# A nanobody against aspartate 1-decarboxylase

The nanobody covers a patch of bacterial aspartate 1-decarboxylase where a helix meets neighbouring loops. All structures and outcomes here are predictions, with no measurements behind them.

Target: MLFQILKSKIHRALVTDANVDYEGSVTLDLDLMEAAGLMTHEMVHIWDVTTGDRLYTYVMLPAPRGSGTVCINGSAAHRIKKGHIVILTSFVNLTLEEYKTHKAKKVLVDKNNKIVKVKEE

Starting nanobody: QVQLVESGGGLVQAGGSLRLSCAASGRTSSIYITAWFRQAPGKEREFVAAVNRNGITWYADSVKGRFTISRDNAKNTVFLQMNSLKPEDTAVYYCAAQVPLGGYVGADVLDYWGQGTQVTVSS

A model of the two together, with the target as the first chain:
């Protein structure tokens, strides 16, 4: 039996760009991907704190380290705009045995999307 | 193995222009992103601009509209054209390459760095 459990979240990141004409995805600074344990093509949920909208997409090949990039690509850009504040979350399917030792990662960022702290809870 | 050599730094008056070059050698086909960073005295290194192998570009807000990154694939060289320079642009500018290892991204990326080139913008 598998349980869907929070793997990681990036809390209150600033959307740095939104491009309707690009392939549907989200492009993230490589530092954010590493801190959140996100892989290219991994499914990610995006919760828009600014508007209350929620959607899911996949992570694109990384943006450069230190760029602070959180770029919304494709049709999601009709909803989530540059300047919005978002939460990006990812989930993992665990057995009960795996769950007993599992800790989710919470990535806290500043106004420039620089990592301030990574909590494991 | 990738080696990066920066050139084109120097002294320029405010409002002036410089063009930095980053020449790559070695296994250059493995480079996914070439980026410019800068570090002023007493400050942390900060991102300036980048280009990936597909021609997609990124710019820090502080340089957007003034700096342009471009790539000459035939010469394995990336350029940073810096226009409308300000005293706050004074820094050592570093070229860096991000090289992904296999199918994993994030933890499996190697970074290569040049030695840096000084840019000084006087009032």
């Amino acid at each position: 039996m598998l349980f869907q459990i929070l793997k990681s979240k990036i809390h209150r990141a600033l959307v740095t760009d939104a491009n309707v004409d690009y392939e549907g995805s989200v492009t993230l600074d490589l530092d954010l991907m590493e801190a959140a344990g996100l892989m290219t093509h991994e499914m990610v949920h995006i919760w828009d704190v600014t508007t209350g909208d929620r959607l899911y997409t996949y992570v694109m090949l990384p943006a450069p380290r230190g760029s602070g990039t959180v770029c919304i690509n494709g049709s999601a850009a009709h909803r989530i705009k540059k300047g919005h504040i978002v939460i990006l979350t990812s989930f993992v399917n665990l057995t009960l045995e795996e769950y007993k030792t599992h800790k989710a990662k919470k990535v806290l960022v500043d106004k420039n999307n620089k990592i301030v702290k990574v909590k494991e809870e | 193995q990738v080696q990066l050599v920066e050139s084109g730094g120097g002294l320029v008056q405010a409002g002036g222009s410089l063009r930095l070059s980053c020449a790559a050698s070695g296994r250059t086909s493995s480079i996914y992103i070439t980026a410019w960073f800068r570090q002023a005295p007493g400050k942390e290194r900060e991102f300036v601009a980048a280009v990936n192998r597909n021609g997609i570009t990124w710019y820090a807000d502080s340089v957007k509209g003034r700096f342009t990154i471009s790539r000459d694939n035939a010469k394995n060289t990336v350029f940073l054209q810096m226009n409308s320079l300000k005293p706050e642009d004074t820094a050592v500018y570093y070229c860096a390459a991000q090289v992904p290892l296999g199918g994993y991204v994030g933890a499996d990326v190697l970074d290569y760095w040049g030695q840096g080139t000084q840019v000084t913008v006087s009032s």

Numbering is sequential along each chain, not by an antibody scheme. Replacements are always in the nanobody, and each design is built on and compared with the incumbent, the best so far.

## Ile33 to Leu, Trp58 to Tyr, Gln98 to Gly

Q: Ile33 (CDR1) and Trp58 (CDR2) rest on target Ala63 and Pro64, while Gln98 (CDR3) hydrogen-bonds to the target's Arg65 backbone. Are these replacements deleterious to binding?

A: Yes, severely, by prediction. No reliable pose emerges, and the blame cannot be divided among them.

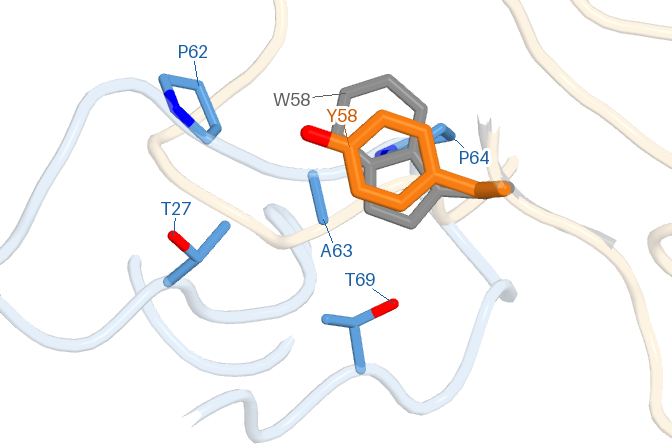
Trp58 to Tyr, overlaid on the earlier pose near Ala63 and Pro64, with the old side chain gray, the new orange and target residues blue. Here and below, any dashes link polar atoms that lie close in one sampled model; only those that persist from model to model count as bonds in the text.

## Tyr32 to Arg, Ala107 to Ser, Asp111 to Glu

Q: Tyr32 (CDR1) lies against target Leu61; in CDR3, Ala107 grazes target Glu34 and Asp111 salt-bridges target Arg65. Is complex formation favoured or disfavoured?

A: Strongly disfavoured, the model suggests. The nanobody finds no convincing placement, so contacts offer no explanation.

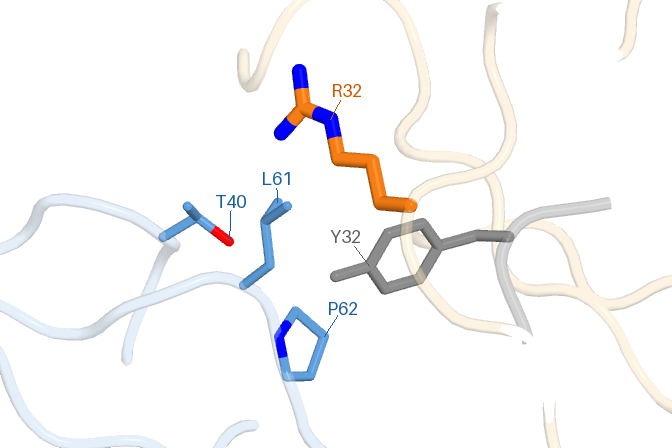
Tyr32 to Arg, with target Leu61 and Pro62.

## Val105 to Ile, Gly106 to Ala, Leu110 to Lys

Q: In CDR3, Val105 touches target Met33 and Pro62, while Gly106 and Leu110 have no lasting partners. Would you expect these replacements to destabilise the complex?

A: No, it is likely stabilised, and this becomes the incumbent. Ile105 meets target Met39, Ala106 meets target Met33, and Lys110 stays free. Extra nonpolar bulk may suit the methionines, though no replacement is isolated.

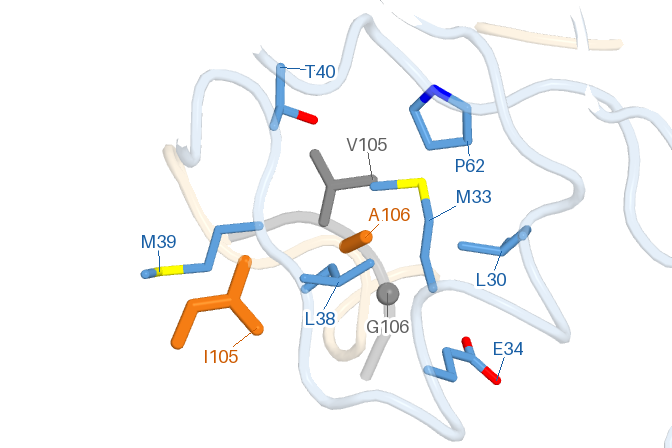
Val105 to Ile and Gly106 to Ala, with target Met33 and Met39.

## Val109 to Gly

Q: Val109 in CDR3 leans on target Leu30. Might you tell me whether glycine makes a weaker binder?

A: Yes, a weaker one is predicted. Gly109 loses that contact, the pose moves, and Ala106 leaves target Met33. Glycine may loosen the loop.

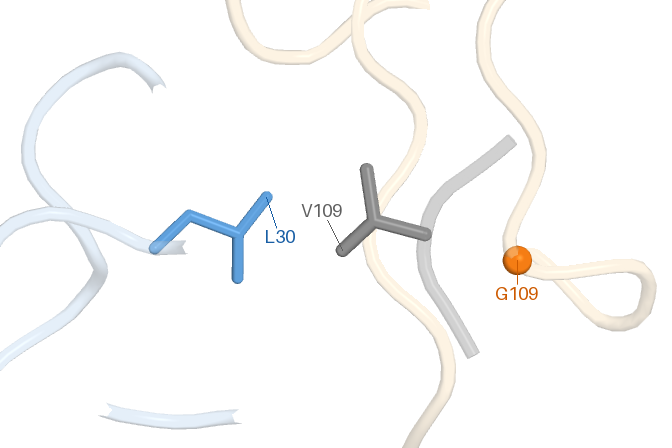
Val109 to Gly, with target Leu30.

## Gln98 to Val

Q: Gln98 hydrogen-bonds to the target's Arg65 backbone. What does this replacement do to binding?

A: It strengthens predicted binding and is carried forward. Val98 only brushes target Leu30, and Val109 stops packing there. The contacts hardly explain the gain; perhaps valine supports the base of CDR3.

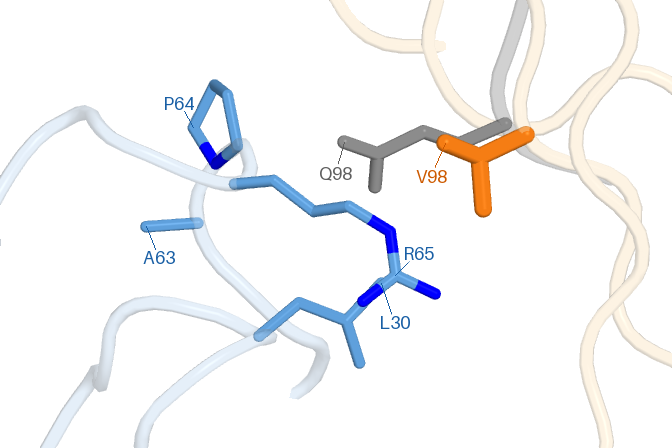
Gln98 to Val, with target Leu30 and Arg65.

## Asp111 to Tyr

Q: Asp111 pairs with target Arg65. Would this design be a stronger or weaker candidate?

A: Far weaker, by prediction, with no dependable pose. A bulky, neutral ring cannot supply the salt bridge.

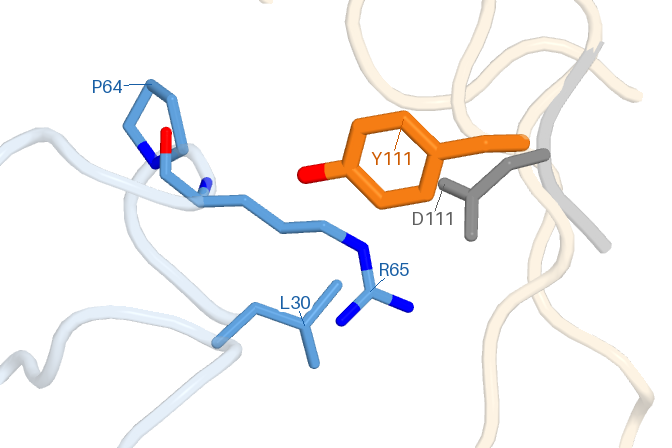
Asp111 to Tyr, overlaid on the earlier pose near target Arg65.

## Asp111 to Asn

Q: Starting again from the aspartate paired with target Arg65, is asparagine deleterious to binding?

A: Yes, severely in the model, which yields no trustworthy pose. Asparagine is nearly the same size, so the missing charge probably matters.

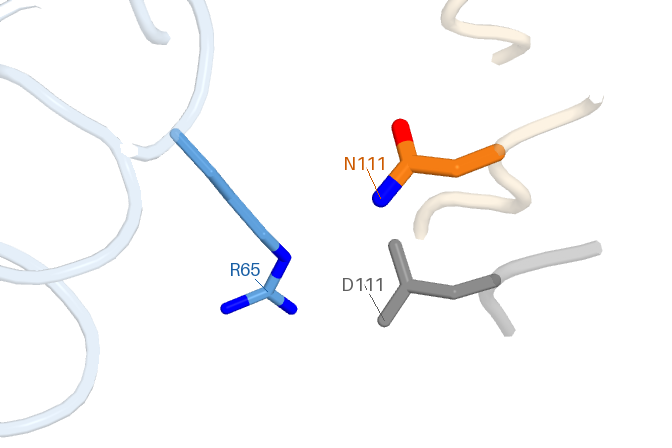
Asp111 to Asn, with target Arg65.

## Tyr32 to Leu, Tyr104 to Pro, Ala107 to Pro

Q: Tyr32 covers target Leu61 and Pro62, Tyr104 (CDR3) makes a backbone hydrogen bond with target Thr40, and Ala107 skims target Glu34. Is complex formation favoured or disfavoured?

A: Favoured, by prediction, giving a new incumbent. Leu32 and Ile33 sit on target Pro62, Val98 settles on target Leu30, and Pro107 has no steady partner. Pro104 takes over target Met39 from Ile105, which now hydrogen-bonds to target Thr40, backbone to backbone. The prolines may stiffen CDR3 usefully, but credit belongs to the set.

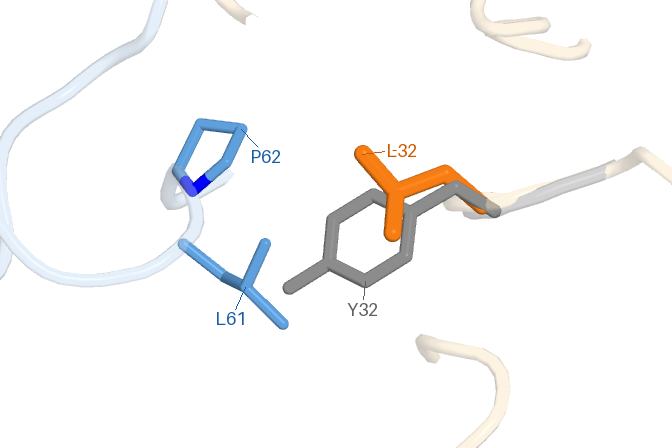
Tyr32 to Leu, with target Leu61 and Pro62.

## Ile33 to Leu, Pro104 to Tyr, Ala106 to Gly

Q: Ile33 touches target Pro62 and Pro64, Pro104 target Met39, and Ala106 target Glu34. Would you expect these replacements to destabilise the complex?

A: Yes, it is likely destabilised. Leu33 keeps only Pro64, Tyr104 holds nothing, Gly106 makes glancing contacts, and Leu32 leaves Pro62. New packing by Ile105 and Pro107 apparently fails to compensate.

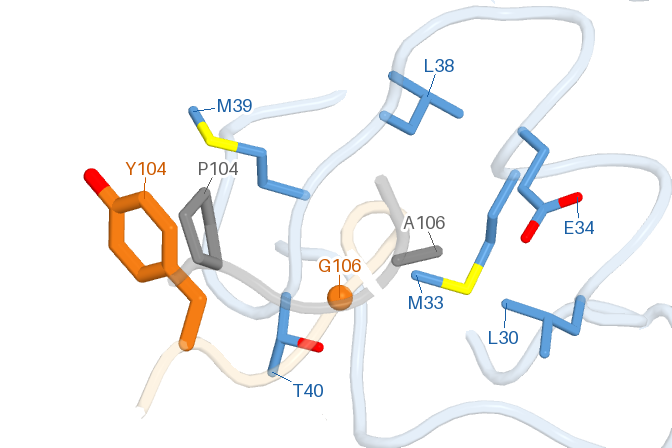
Pro104 to Tyr and Ala106 to Gly, with target Glu34 and Met39.

## Asp111 to Glu

Q: Asp111 both packs and salt-bridges with target Arg65. Does glutamate make a weaker binder?

A: Yes, a much weaker one is predicted. Both contacts survive and a few others appear, but Leu32, Pro104 and the Ile105 backbone pairing lose their holds. In this setting, the longer side chain may displace the loops.

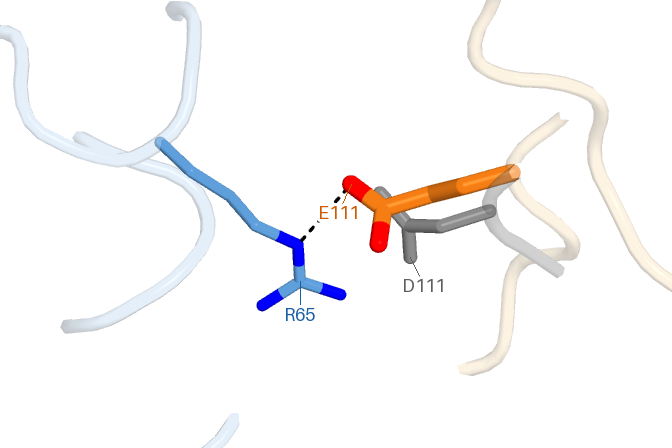
Asp111 to Glu, with target Arg65.

## Val98 to Asn, Ile105 to Thr, Asp111 to Trp

Q: Val98 contacts target Leu30, Ile105 target Thr40 and Pro62, and Asp111 target Arg65. What do these replacements do to binding?

A: They greatly weaken predicted binding, leaving no credible pose. Losing the acid could suffice, given the earlier single replacements.

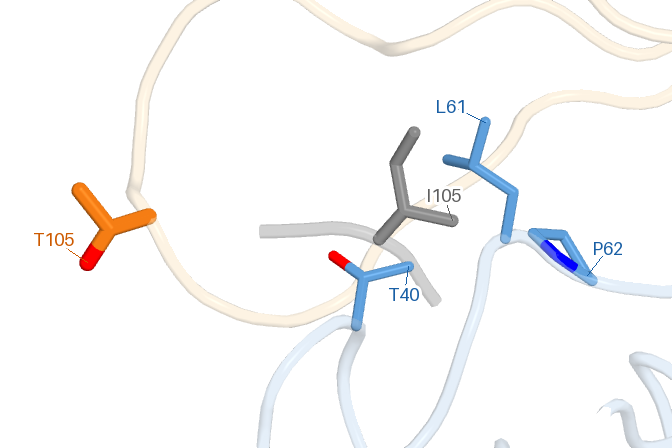
Ile105 to Thr, overlaid on the earlier pose near target Thr40 and Pro62.

## Ile33 to Leu, Ile105 to His, Ala106 to Asp

Q: Ile33 rests on target Pro62 and Pro64, Ile105 on target Thr40 and Pro62, and Ala106 on target Glu34. Is this a stronger or weaker candidate?

A: Much weaker, the model suggests. Leu33 retains only Pro64, while His105, Asp106, Leu32 and Pro104 all lack their former contacts. Repulsion between Asp106 and Glu34 may contribute.

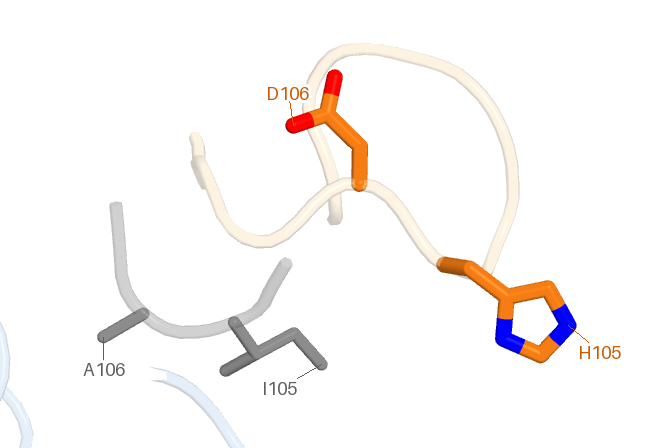
Ile105 to His and Ala106 to Asp, with the old binder overlaid on the new pose and no target residue close enough to draw.

## Leu32 to Phe, Ile33 to Met, Asp111 to Glu

Q: Leu32 touches target Pro62, Ile33 target Pro62 and Pro64, and Asp111 target Arg65. Are these replacements deleterious to binding?

A: No, they are predicted to be about neutral, and the incumbent stays. In a shifted pose, Phe32 meets target Leu61, Met33 meets target Ala63 and Pro64, and Glu111 keeps the salt bridge while touching target Leu30. The CDR1 pair apparently accommodates glutamate, although Ile105 loses its backbone pairing.

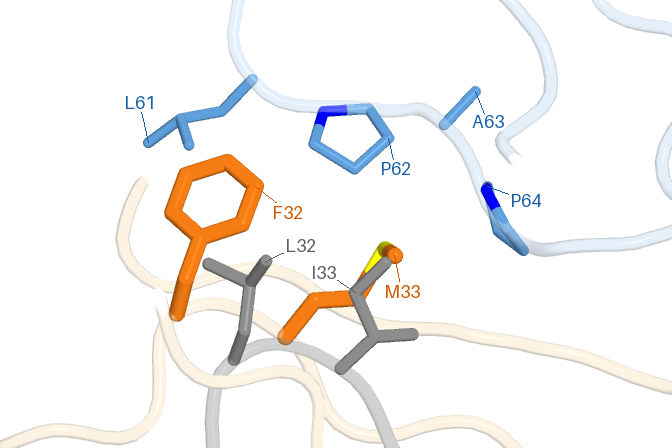
Leu32 to Phe and Ile33 to Met, with target Leu61, Ala63 and Pro64.

## Ala50 to Ile, Ala106 to Val, Asp111 to Gly

Q: Ala50 (CDR2) abuts target Pro64, Ala106 target Glu34, and Asp111 target Arg65. Is complex formation favoured or disfavoured?

A: Heavily disfavoured in the model, with no settled pose. The acid is gone again, and the enlarged alanine positions may add crowding.

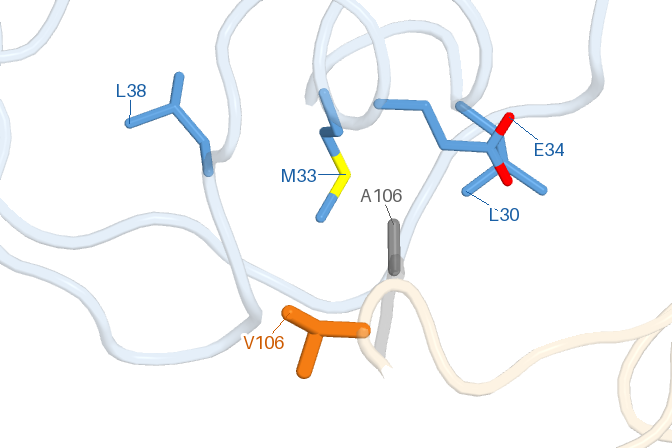
Ala106 to Val, overlaid on the earlier pose near target Met33 and Glu34.

## Leu32 to His, Ala50 to Asp, Val109 to Thr

Q: Leu32 sits on target Pro62, Ala50 on target Pro64, and Val109 lightly touches target Leu30, Glu34 and Arg65. Would you expect destabilisation?

A: Yes, severe destabilisation is likely. The nanobody docks differently, with His32 unengaged, Asp50 pairing with target Lys81, and Thr109 on target Ser75. Polar groups probably suit the original proline surface poorly.

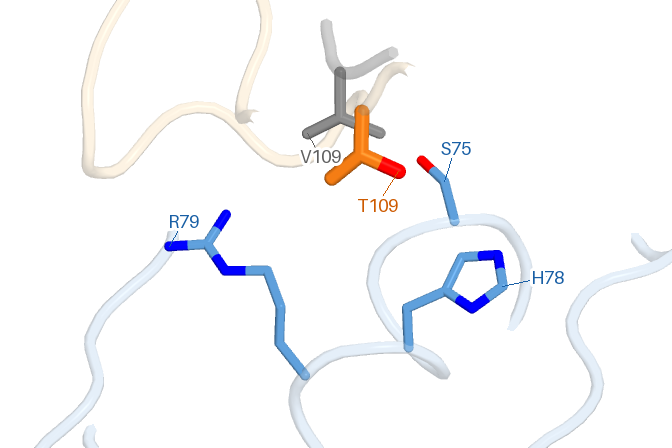
Val109 to Thr, with the old binder overlaid on the new pose near target Ser75.

## Trp58 to Ile, Val109 to Asn, Asp111 to Glu

Q: Trp58 covers target Ala63 and Pro64, Val109 skims target Leu30, Glu34 and Arg65, and Asp111 pairs with that arginine. Is the resulting binder weaker?

A: Yes, far weaker by prediction, and its placement is uncertain. Glutamate alone already hurts this incumbent, so the other replacements cannot be judged.

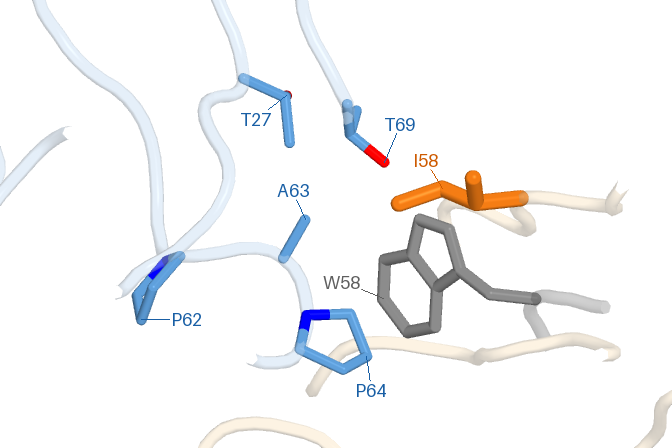
Trp58 to Ile, with target Ala63 and Pro64.

## Ile33 to Val, Ile105 to Thr, Pro107 to Lys

Q: Ile33 contacts target Pro62 and Pro64, Ile105 target Thr40 and Pro62, and Pro107 nothing steadily. What happens to binding?

A: It is predicted to weaken sharply. Val33 keeps only Pro64, Thr105 moves to target Met39, and Lys107 just reaches target Glu34. The pose slides, costing framework Phe47 its hold on target Pro64 and Gly66, perhaps because smaller side chains no longer brace against Pro62.

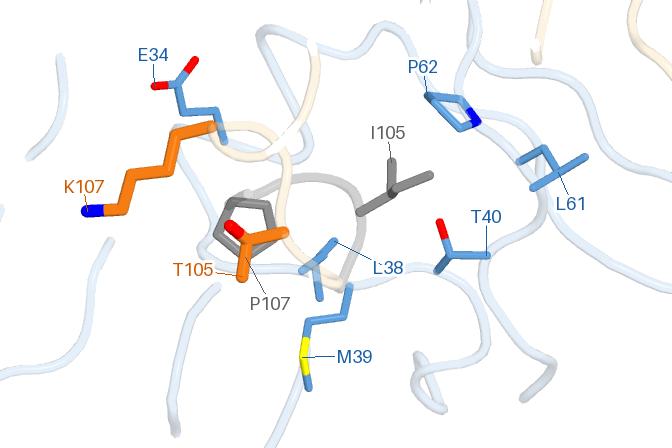
Ile105 to Thr and Pro107 to Lys, with target Glu34, Met39 and Thr40.

## What the target wants

The best design combines Tyr32 to Leu, Gln98 to Val, Tyr104 to Pro, Val105 to Ile, Gly106 to Ala, Ala107 to Pro and Leu110 to Lys. It is predicted to bind far better than the start, with a confidently modelled interface.

Final nanobody: QVQLVESGGGLVQAGGSLRLSCAASGRTSSILITAWFRQAPGKEREFVAAVNRNGITWYADSVKGRFTISRDNAKNTVFLQMNSLKPEDTAVYYCAAVVPLGGPIAPDVKDYWGQGTQVTVSS

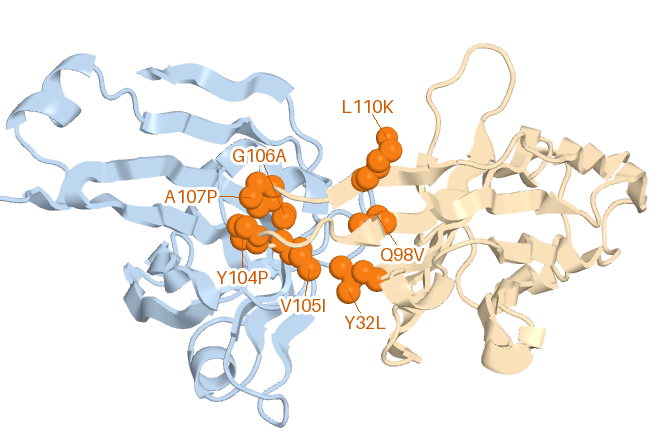
The final complex, with the target pale blue, the nanobody pale orange and changed side chains as orange spheres.

The predictions favour nonpolar cover for the target's Pro62 to Pro64 stretch, supplied by nanobody Leu32, Ile33, Phe47, Ala50 and Trp58. In CDR3 they favour valine at 98 beside target Leu30, proline at 104 on Met39, isoleucine at 105 with its backbone bonded to Thr40, and a small alanine at 106 by Glu34. Most of these preferences rest on grouped replacements.

The clearest preference is for an acid at 111 facing target Arg65, ideally aspartate; glutamate holds up only alongside Phe32 and Met33. Framework Glu44 adds a salt bridge to target Lys114, though its contribution is untested. The predictions argue against neutral residues at 111, glycine at 109 and, less directly, polar replacements at 32, 50 and 105.